# Tuning a Nanobody Against an NADP-Dependent Oxidoreductase Domain

The target is an NADP-dependent oxidoreductase domain-containing protein from leotiomyceta.

Target sequence, numbered sequentially: MSEIINRNGWKKINVYQGVYNALLRIVEPDLFPCLDHYGISFYQYNPLAGGFLTDRYQRDSSSHEEGSRFDPNIQQGAMYRARYWNNAYFDALDDVRPLAKTLDLTIAEAALRWSNFYSQLKAERGDAIMVSASSAKQLGQNLAASEKSTLPEELVQAFDKAWHLQVII

Starting nanobody, also numbered sequentially rather than by an antibody scheme: QVQLQESGGGLVQAGGSLRLSCAASAALSSLRAMGWYRQAPGKERAAAAAASSGLIIVAADSVKGRFTISRDNAKNTVYLQMNSLKPEDTAVYYCAAMPRGETQFKYWGQGTQVTVSS

The two are predicted to dock like this:
Amino acid sequence: MSEIINRNGWKKINVYQGVYNALLRIVEPDLFPCLDHYGISFYQYNPLAGGFLTDRYQRDSSSHEEGSRFDPNIQQGAMYRARYWNNAYFDALDDVRPLAKTLDLTIAEAALRWSNFYSQLKAERGDAIMVSASSAKQLGQNLAASEKSTLPEELVQAFDKAWHLQVII
Amino acid sequence: QVQLQESGGGLVQAGGSLRLSCAASAALSSLRAMGWYRQAPGKERAAAAAASSGLIIVAADSVKGRFTISRDNAKNTVYLQMNSLKPEDTAVYYCAAMPRGETQFKYWGQGTQVTVSS
Repeated sequence: MSEIINRNGWKKINVYQGVYNALLRIVEPDLFPCLDHYGISFYQYNPLAGGFLTDRYQRDSSSHEEGSRFDPNIQQGAMYRARYWNNAYFDALDDVRPLAKTLDLTIAEAALRWSNFYSQLKAERGDAIMVSASSAKQLGQNLAASEKSTLPEELVQAFDKAWHLQVII
Repeated sequence: QVQLQESGGGLVQAGGSLRLSCAASAALSSLRAMGWYRQAPGKERAAAAAASSGLIIVAADSVKGRFTISRDNAKNTVYLQMNSLKPEDTAVYYCAAMPRGETQFKYWGQGTQVTVSS
């Protein structure tokens, strides 16, 4: 009986992939305890909030890249705008951007360090932070983020404030 | 010195799935990263996916959503799950390892052929 299973050489990977980042933590109170109970790993999707956690977008941006994730003329862009394009999150970026600049960090790196050090993801449980790369340089930068030190307390508090405001509103 | 042993390559129809395995001779926790590179005929070797020793895993844009790298620390093995395969995914796939203290992938497997037929 067990020989037949071993002959197939398969090991099932019990992984749940979901949206989770410094601005959107809805999975923490209910989903994470459920996944932990069943021994299911969580693979974080959109650690940069579709690119919102970068310097690319401003509250008043009247132009957009055609076909981009926040292009309001396509379905995907409308969904990402509904999720992230609000005053509470732009107020949070107003706090985070100058702090990151003063500390010589990009917002993208700060978001990745938050996911790596301050999220509820656990490497020993097989959890992962999923990122993509368009170049070998970007791939190396993304891999290196796991070795960086923690964030300054002010930056962590700015991220916490952003999530806290969303939960109240 | 780390030795890497790939397996799981082969012939598969377009739209199909394949899982590559790479067993390392050292504990995965002693490595900075492991990855999968591929080289299609007439092209340069390019990264497909990589996993840090911590939480971060990376996929190249060309395979995002279709290929997923994972780790099994107990078996010192990394996997590449390849779904929705296309003929352009045909390549030799190489496992690679980056030791701690290095900034480049230093150890390489022998490669395993993946062929996707239309």

Every structure and every binding outcome below is computed from a modelled interface, not measured.

## Step 1: A51→L/V58→Q

Problem: Both positions sit in CDR2 of the starting nanobody. State whether A51→L/V58→Q is favourable or unfavourable for binding.

Solution: Unfavourable, and by a wide predicted margin. In the starting design, V58 lies against the target's V131, S132, L139 and L143, while A51 only grazes L143. With leucine and glutamine in place, the modelling no longer settles on a reliable pose, so there are no new contacts to read. V58 has more to lose than A51, but the pair can't show which mutation does the damage. The starting design remains the current lead.

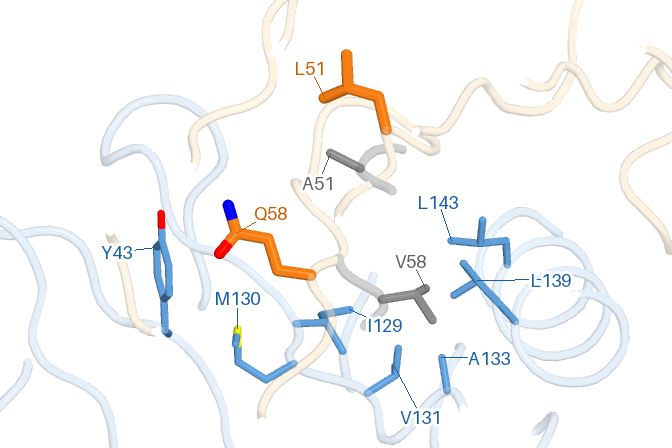
Close-up of V58→Q and A51→L, with the old side chains gray, the new ones orange and the target's Y43, I129, M130, V131, A133, L139 and L143 blue. Each close-up shows one of several predicted models, with close polar atoms joined by dashes; the text goes by what most predictions agree on, which may be fewer bonds.

## Step 2: R32→E/A33→S

Problem: These neighbours are in CDR1. Rate R32→E/A33→S: helps, hurts, or neutral?

Solution: Hurts, according to the prediction. The binder's R32 forms a salt bridge with the target's E147. Glutamate puts a negative charge near that same negative residue, and this repulsion is the likely problem. Position 33 touches L143 only lightly before and after. Elsewhere, the binder's S52 gains a hydrogen bond to E147, but D61 loses one to S132 and A50 loses its contact with L143. The current lead is unchanged.

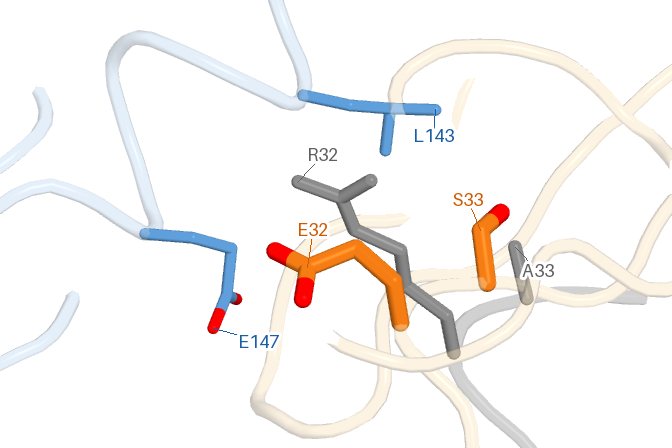
Close-up of R32→E and A33→S beside the target's L143 and E147.

## Step 3: S52→P/F105→V

Problem: S52 is in CDR2 and F105 in CDR3. Would you expect S52→P/F105→V to loosen this binder's hold on the target?

Solution: Yes, it is expected to loosen it severely. In the lead, S52 makes slight contact with the target's L143 and S146, and F105 rests on L143. The double mutant has no dependable modelled pose, so its contacts can't explain the loss. Valine is smaller than phenylalanine and has no aromatic ring, which may weaken the contact with L143, but the proline could equally be at fault. Neither mutation is kept.

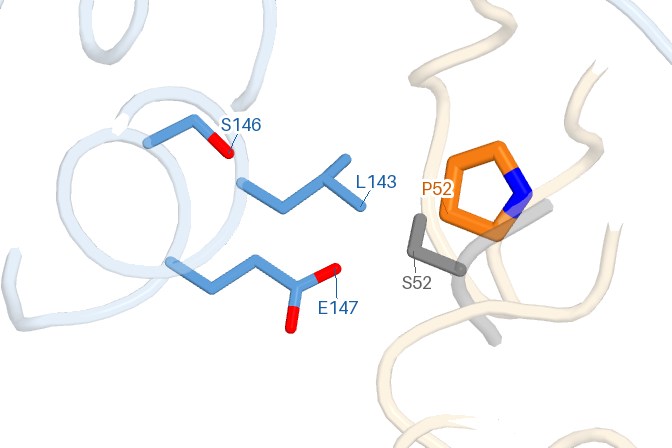
Close-up of S52→P with the target's L143, S146 and E147.

## Step 4: V58→N/A59→S

Problem: This step returns to CDR2, changing V58 and its neighbour A59. I'm tempted to drop V58→N/A59→S from the panel. Would that mean missing a better binder?

Solution: Yes, keep it; it is predicted to bind better. V58 packs against the target's V131, S132, L139 and L143. N58 keeps only L139 from that set, but its side chain hydrogen-bonds to the backbone of V131. That polar bond may help to repay the lost packing. S59 gives up the backbone hydrogen bonds A59 made with V131 and A133. The pose also shifts, bringing the binder's R32 against A144 and S52 against L143, so the gain can't be pinned on either mutation. The current lead now carries N58 and S59.

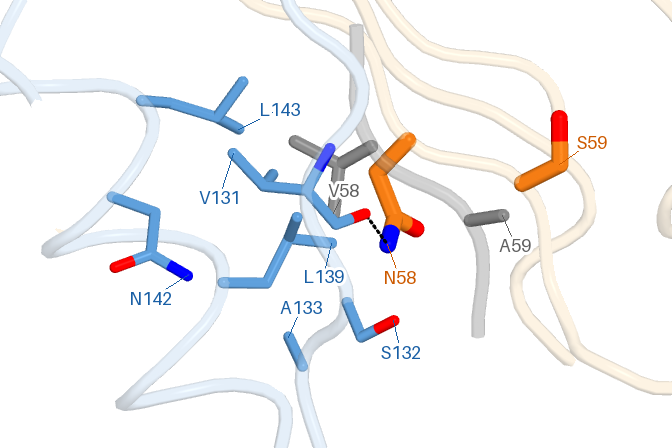
Close-up of V58→N and A59→S with the target's V131, S132, A133, L139, N142 and L143.

## Step 5: L55→F/I56→A

Problem: Both residues are in CDR2, next to the positions just changed. Classify the L55→F/I56→A variant as affinity-enhancing, affinity-reducing, or neutral toward the target.

Solution: Affinity-enhancing, by prediction. L55 packs on the target's L121, A123 and I129. The larger, aromatic F55 reaches all three and adds N116, K122, D127 and A128, while keeping the backbone hydrogen bonding with I129. That wider contact is a plausible source of the gain. A56 is smaller than isoleucine and keeps V131 but loses I129. The pose shifts again: R32 loses its salt bridge with E147, S52 gains a hydrogen bond to E147, and the binder's T103 now meets G140 and Q141. The mutations came together, so the credit stays shared. The current lead now has F55, A56, N58 and S59.

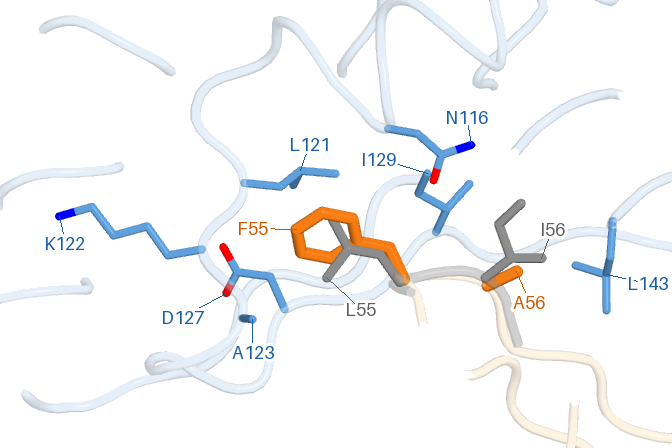
Close-up of L55→F and I56→A with the target's N116, L121, K122, A123, D127, I129 and L143.

## Step 6: R32→W/F55→M

Problem: R32 is in CDR1; F55 is the CDR2 phenylalanine now in the lead. State whether R32→W/F55→M is favourable or unfavourable for binding.

Solution: Unfavourable, the model predicts. M55 keeps most of F55's neighbours but loses K122, and its backbone gains a hydrogen bond to N116. R32 packs on the target's L143 and A144; W32 holds A144, leaves L143 and picks up E147 and K148. Elsewhere, the binder's A56 loses V131 and F105 loses A136. These losses may outweigh the gains, but the contacts give no clear verdict on either mutation. The lead keeps R32 and F55.

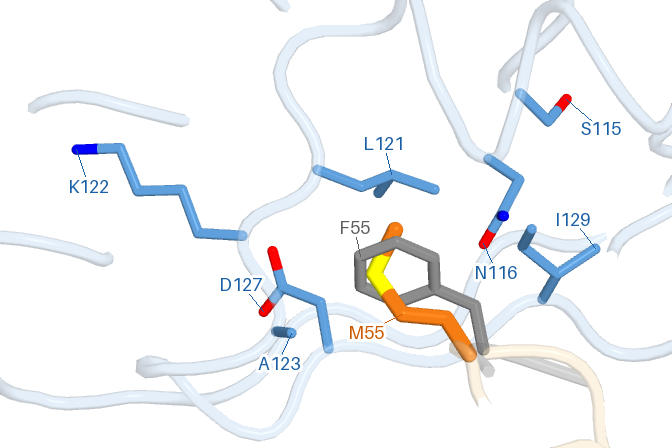
Close-up of F55→M with the target's S115, N116, L121, K122, A123, D127 and I129.

## Step 7: R32→A/F55→G

Problem: The same CDR1 and CDR2 positions change again, this time to very small residues. Rate R32→A/F55→G: helps, hurts, or neutral?

Solution: Hurts, with a large predicted loss. F55 spans the target from N116 to I129, whereas G55 has no side chain to pack there and makes no lasting contact. The modelled binder moves to a different pose, where A32 sits on D94 instead of L143 and A144. Losing the large side chain at 55 is a likely contributor, though R32→A may add to it. The lead stands.

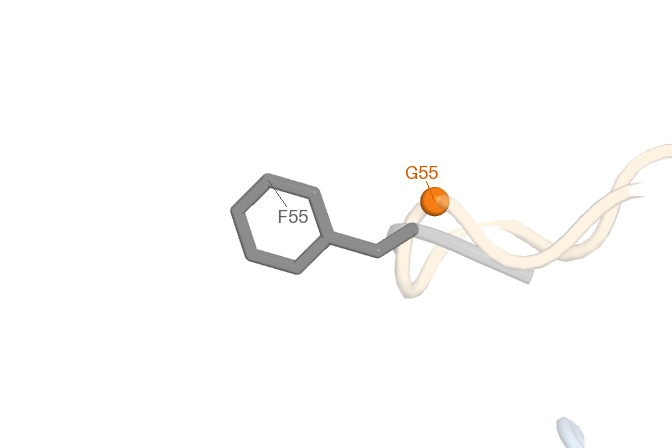
Close-up of F55→G, with the old binder laid onto the new pose and no target residue close enough to be drawn.

## Step 8: F55→G/I57→T

Problem: Two CDR2 positions change, one on either side of A56. Would you expect F55→G/I57→T to loosen this binder's hold on the target?

Solution: Yes, and drastically, according to the prediction. Besides the contacts of F55, this step alters I57, which packs on the target's Y43, A128 and M130 and shares backbone hydrogen bonds with I129 and V131. Threonine is smaller and more polar than isoleucine, so both changes probably cost greasy contact. No trustworthy pose emerges to confirm that, and the lead is unchanged.

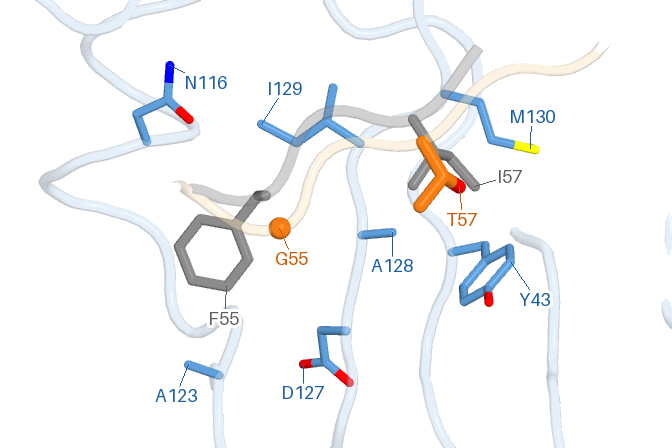
Close-up of F55→G and I57→T, laid onto the earlier design's pose, with the target's Y43, N116, A123, D127, A128, I129 and M130.

## Step 9: F55→N/Q104→Y

Problem: F55 is in CDR2 and Q104 in CDR3. I'm tempted to drop F55→N/Q104→Y from the panel. Would that mean missing a better binder?

Solution: No, drop it; predicted binding falls sharply. F55 lies across a patch that includes the target's L121, A123 and I129, and Q104 packs on K137. Asparagine is smaller and polar, so it is probably a poor replacement for the phenylalanine ring. The model can't place this variant with confidence, which leaves the effect of Q104→Y unknown. The current lead carries on.

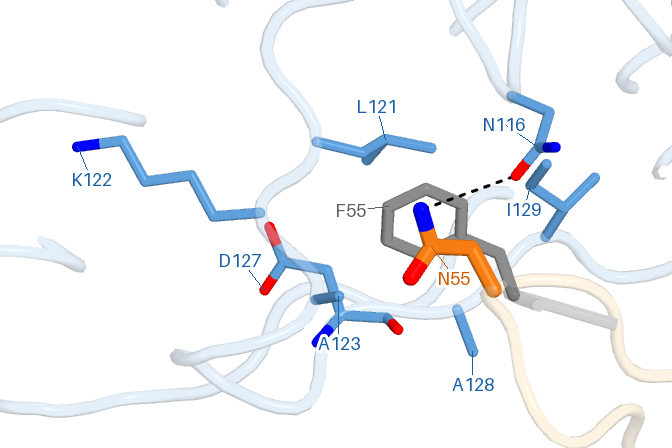
Close-up of F55→N with the target's N116, L121, K122, A123, D127, A128 and I129.

## Step 10: F55→G/E102→N

Problem: A CDR2 mutation is paired with one in CDR3. Classify the F55→G/E102→N variant as affinity-enhancing, affinity-reducing, or neutral toward the target.

Solution: Strongly affinity-reducing, by prediction. E102 has no steady contact with the target in the lead, while F55 has many. The missing phenylalanine side chain is therefore the likelier cause, although the pairing prevents a firm assignment. The variant's pose is too uncertain to show what replaces the lost contacts. The lead does not change.

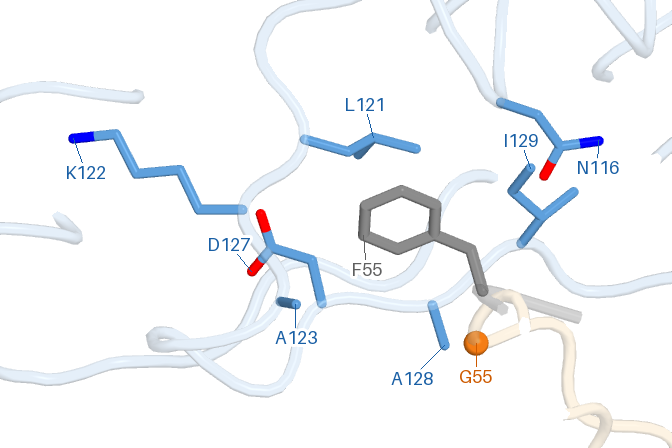
Close-up of F55→G, laid onto the earlier design's pose, with the target's N116, L121, K122, A123, D127, A128 and I129.

## Step 11: R32→N/G54→L

Problem: R32 is in CDR1, and G54 is in CDR2 just before F55. State whether R32→N/G54→L is favourable or unfavourable for binding.

Solution: Unfavourable, with a steep predicted drop. R32 packs on the target's L143 and A144, and G54 just reaches E147. Asparagine is shorter than arginine and uncharged, while leucine adds bulk where there was no side chain. Either change might disturb the fit, but the modelling gives no firm pose from which to choose. Both positions revert in the lead.

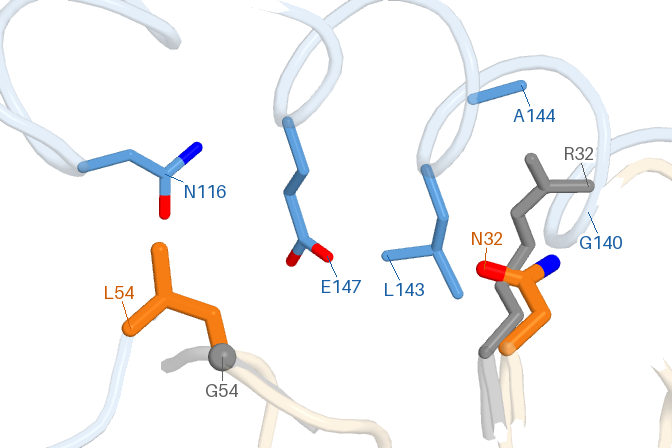
Close-up of G54→L and R32→N, laid onto the earlier design's pose, with the target's N116, G140, L143, A144 and E147.

## Step 12: F55→G/Q104→D

Problem: CDR2 position 55 changes together with CDR3 position 104. Rate F55→G/Q104→D: helps, hurts, or neutral?

Solution: Hurts, and the modelled penalty is large. Q104 packs on the target's K137, so an aspartate there would bring a negative charge near a positive one. Any benefit from that doesn't rescue the variant, perhaps because glycine removes F55's entire side chain. Without a well-defined pose, this remains an inference. The lead keeps F55 and Q104.

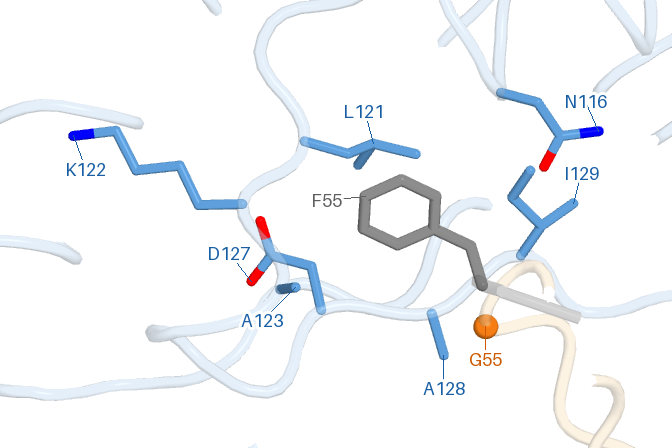
Close-up of F55→G, laid onto the earlier design's pose, with the target's N116, L121, K122, A123, D127, A128 and I129.

## Step 13: A50→W/A56→V

Problem: Two small CDR2 alanines become larger. Would you expect A50→W/A56→V to loosen this binder's hold on the target?

Solution: Yes, it is predicted to loosen it greatly, despite some added contacts. W50 packs on the target's L139, which A50 only brushes, and V56 reaches I129 and L143 as well as V131. The binder's R32 and R100 also form salt bridges with E147. Against that, S52 loses its hydrogen bond to E147 and N58 loses L139. The extra bulk may be crowding this part of CDR2, but the contacts alone don't account for so large a loss. The alanines stay.

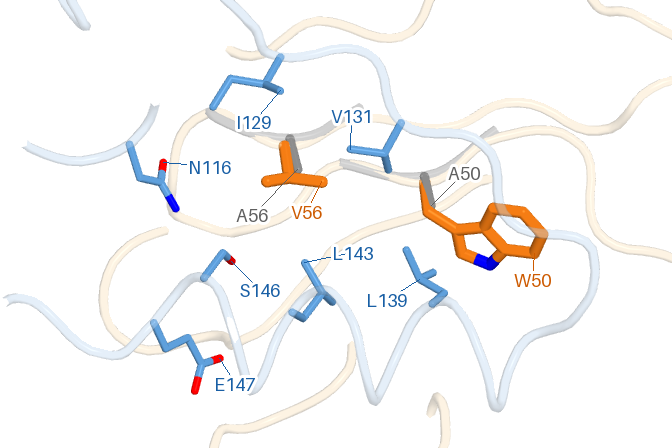
Close-up of A56→V and A50→W with the target's N116, I129, V131, L139, L143, S146 and E147.

## Step 14: G54→R/F55→G

Problem: These are adjacent CDR2 positions. I'm tempted to drop G54→R/F55→G from the panel. Would that mean missing a better binder?

Solution: No, drop it; binding is expected to decline heavily. G54 sits at the edge of the target's E147, so arginine offers an opposite charge nearby. The neighbouring glycine, however, has no side chain to cover the patch F55 occupies, and that is a plausible reason for the loss. The modelled pose is unreliable, so a separate cost from R54 can't be excluded. The lead is retained.

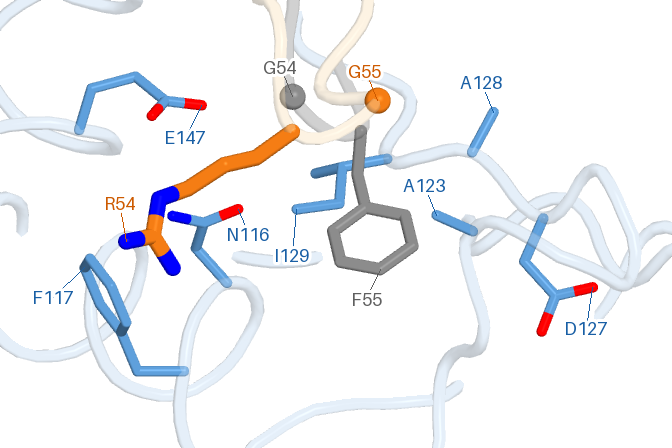
Close-up of F55→G and G54→R with the target's N116, F117, A123, D127, A128, I129 and E147.

## Step 15: A50→P/A56→G

Problem: The two CDR2 alanines change again. Classify the A50→P/A56→G variant as affinity-enhancing, affinity-reducing, or neutral toward the target.

Solution: Affinity-reducing, with a large predicted effect. The binder adopts a different pose, in which P50 packs on the target's A144 rather than brushing L139. G56 makes no steady contact, whereas A56 packs on V131. Glycine lacks even alanine's small side chain, which may explain that lost contact but not necessarily the whole change in pose. Both alanines remain in the lead.

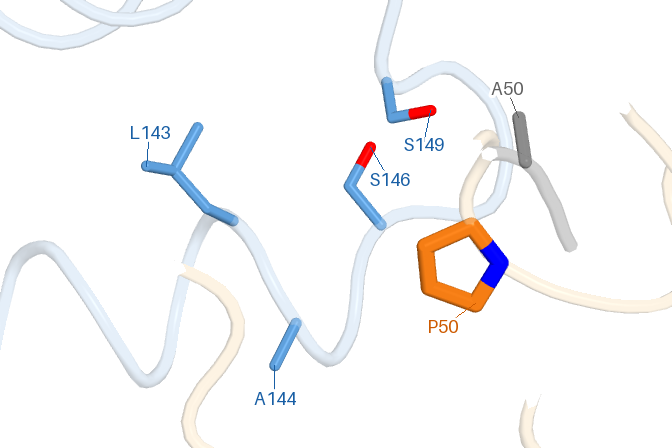
Close-up of A50→P, with the old binder laid onto the new pose and the target's L143, A144, S146 and S149.

## Step 16: G54→Y/I57→L

Problem: Both mutations are in CDR2. State whether G54→Y/I57→L is favourable or unfavourable for binding.

Solution: Unfavourable, by a wide margin in the prediction. Yet L57 keeps every listed contact of I57: packing on the target's Y43, A128 and M130, and backbone hydrogen bonds with I129 and V131. Y54 even gains packing on F117 and E147. The contacts therefore don't explain the result. The lead keeps G54 and I57.

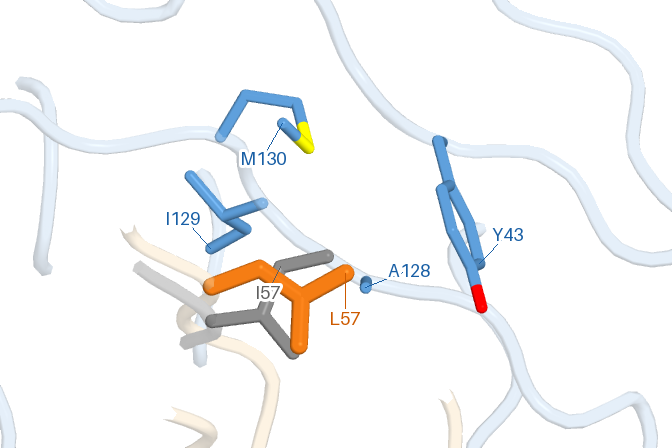
Close-up of I57→L with the target's Y43, A128, I129 and M130.

## Step 17: R32→F/G54→S

Problem: CDR1 position 32 and CDR2 position 54 change together. Rate R32→F/G54→S: helps, hurts, or neutral?

Solution: Hurts, with a severe predicted loss. Phenylalanine replaces the long, charged R32, which packs on the target's L143 and A144, and serine adds a small polar side chain at G54, beside E147. Losing the positive charge near E147 may matter, but there is no confident placement to test that, and the serine may contribute. The lead is unchanged.

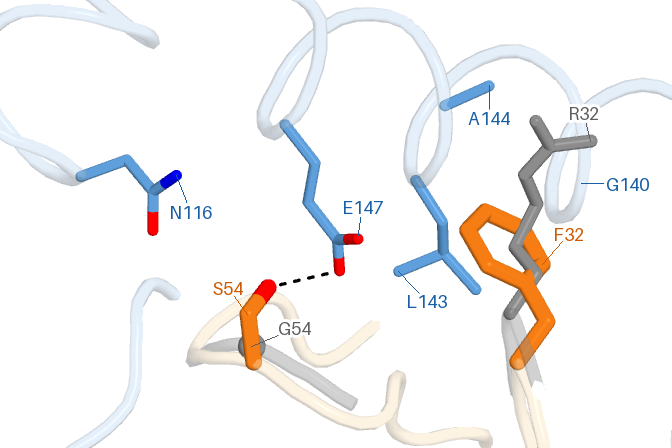
Close-up of R32→F and G54→S with the target's N116, G140, L143, A144 and E147.

## The best design overall

The best design is the one reached at step 5, carrying L55→F/I56→A/V58→N/A59→S. It is predicted to bind far better than the starting nanobody.

Final nanobody sequence: QVQLQESGGGLVQAGGSLRLSCAASAALSSLRAMGWYRQAPGKERAAAAAASSGFAINSADSVKGRFTISRDNAKNTVYLQMNSLKPEDTAVYYCAAMPRGETQFKYWGQGTQVTVSS

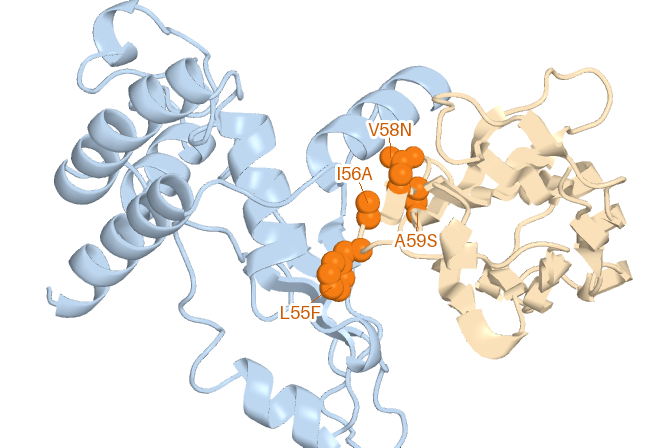
The whole final complex, with the target pale blue, the binder pale orange and the side chains that differ from the start shown as orange spheres.

## What this target wants from a binder

The predictions favor a CDR2-centred interface. At 55, they favor a large aromatic side chain across the target's N116, L121 to A123 and D127 to I129. Phenylalanine arrived in a winning pair, while every pair replacing it with methionine, asparagine or glycine did worse. Glycine failed with five different partners, making it the clearest choice to avoid.

At 57, they favor keeping the greasy isoleucine against Y43, A128 and M130. Threonine and leucine both appeared in much weaker variants, but each had a partner. At 58, asparagine's bond to the V131 backbone looks useful; glutamine appeared in a failed pair, so being polar is not enough by itself.

Small residues look safest at 50 and 56, where the larger pair and the proline/glycine pair both fared badly. G54 also seems best left alone: leucine, arginine, tyrosine and serine all came with large predicted losses, though never as single mutations.

In CDR1, the predictions favor arginine at 32, near L143, A144 and the negative E147. Glutamate, tryptophan, alanine, asparagine and phenylalanine all appeared in weaker variants, again always with a partner. The lead does without the original salt bridge to E147, so that bond does not seem essential. In CDR3, T103, Q104 and F105 add contacts around A136, K137, G140 and Q141, but no step isolates their value. Testing the paired mutations one at a time would be the best way to sharpen these lessons.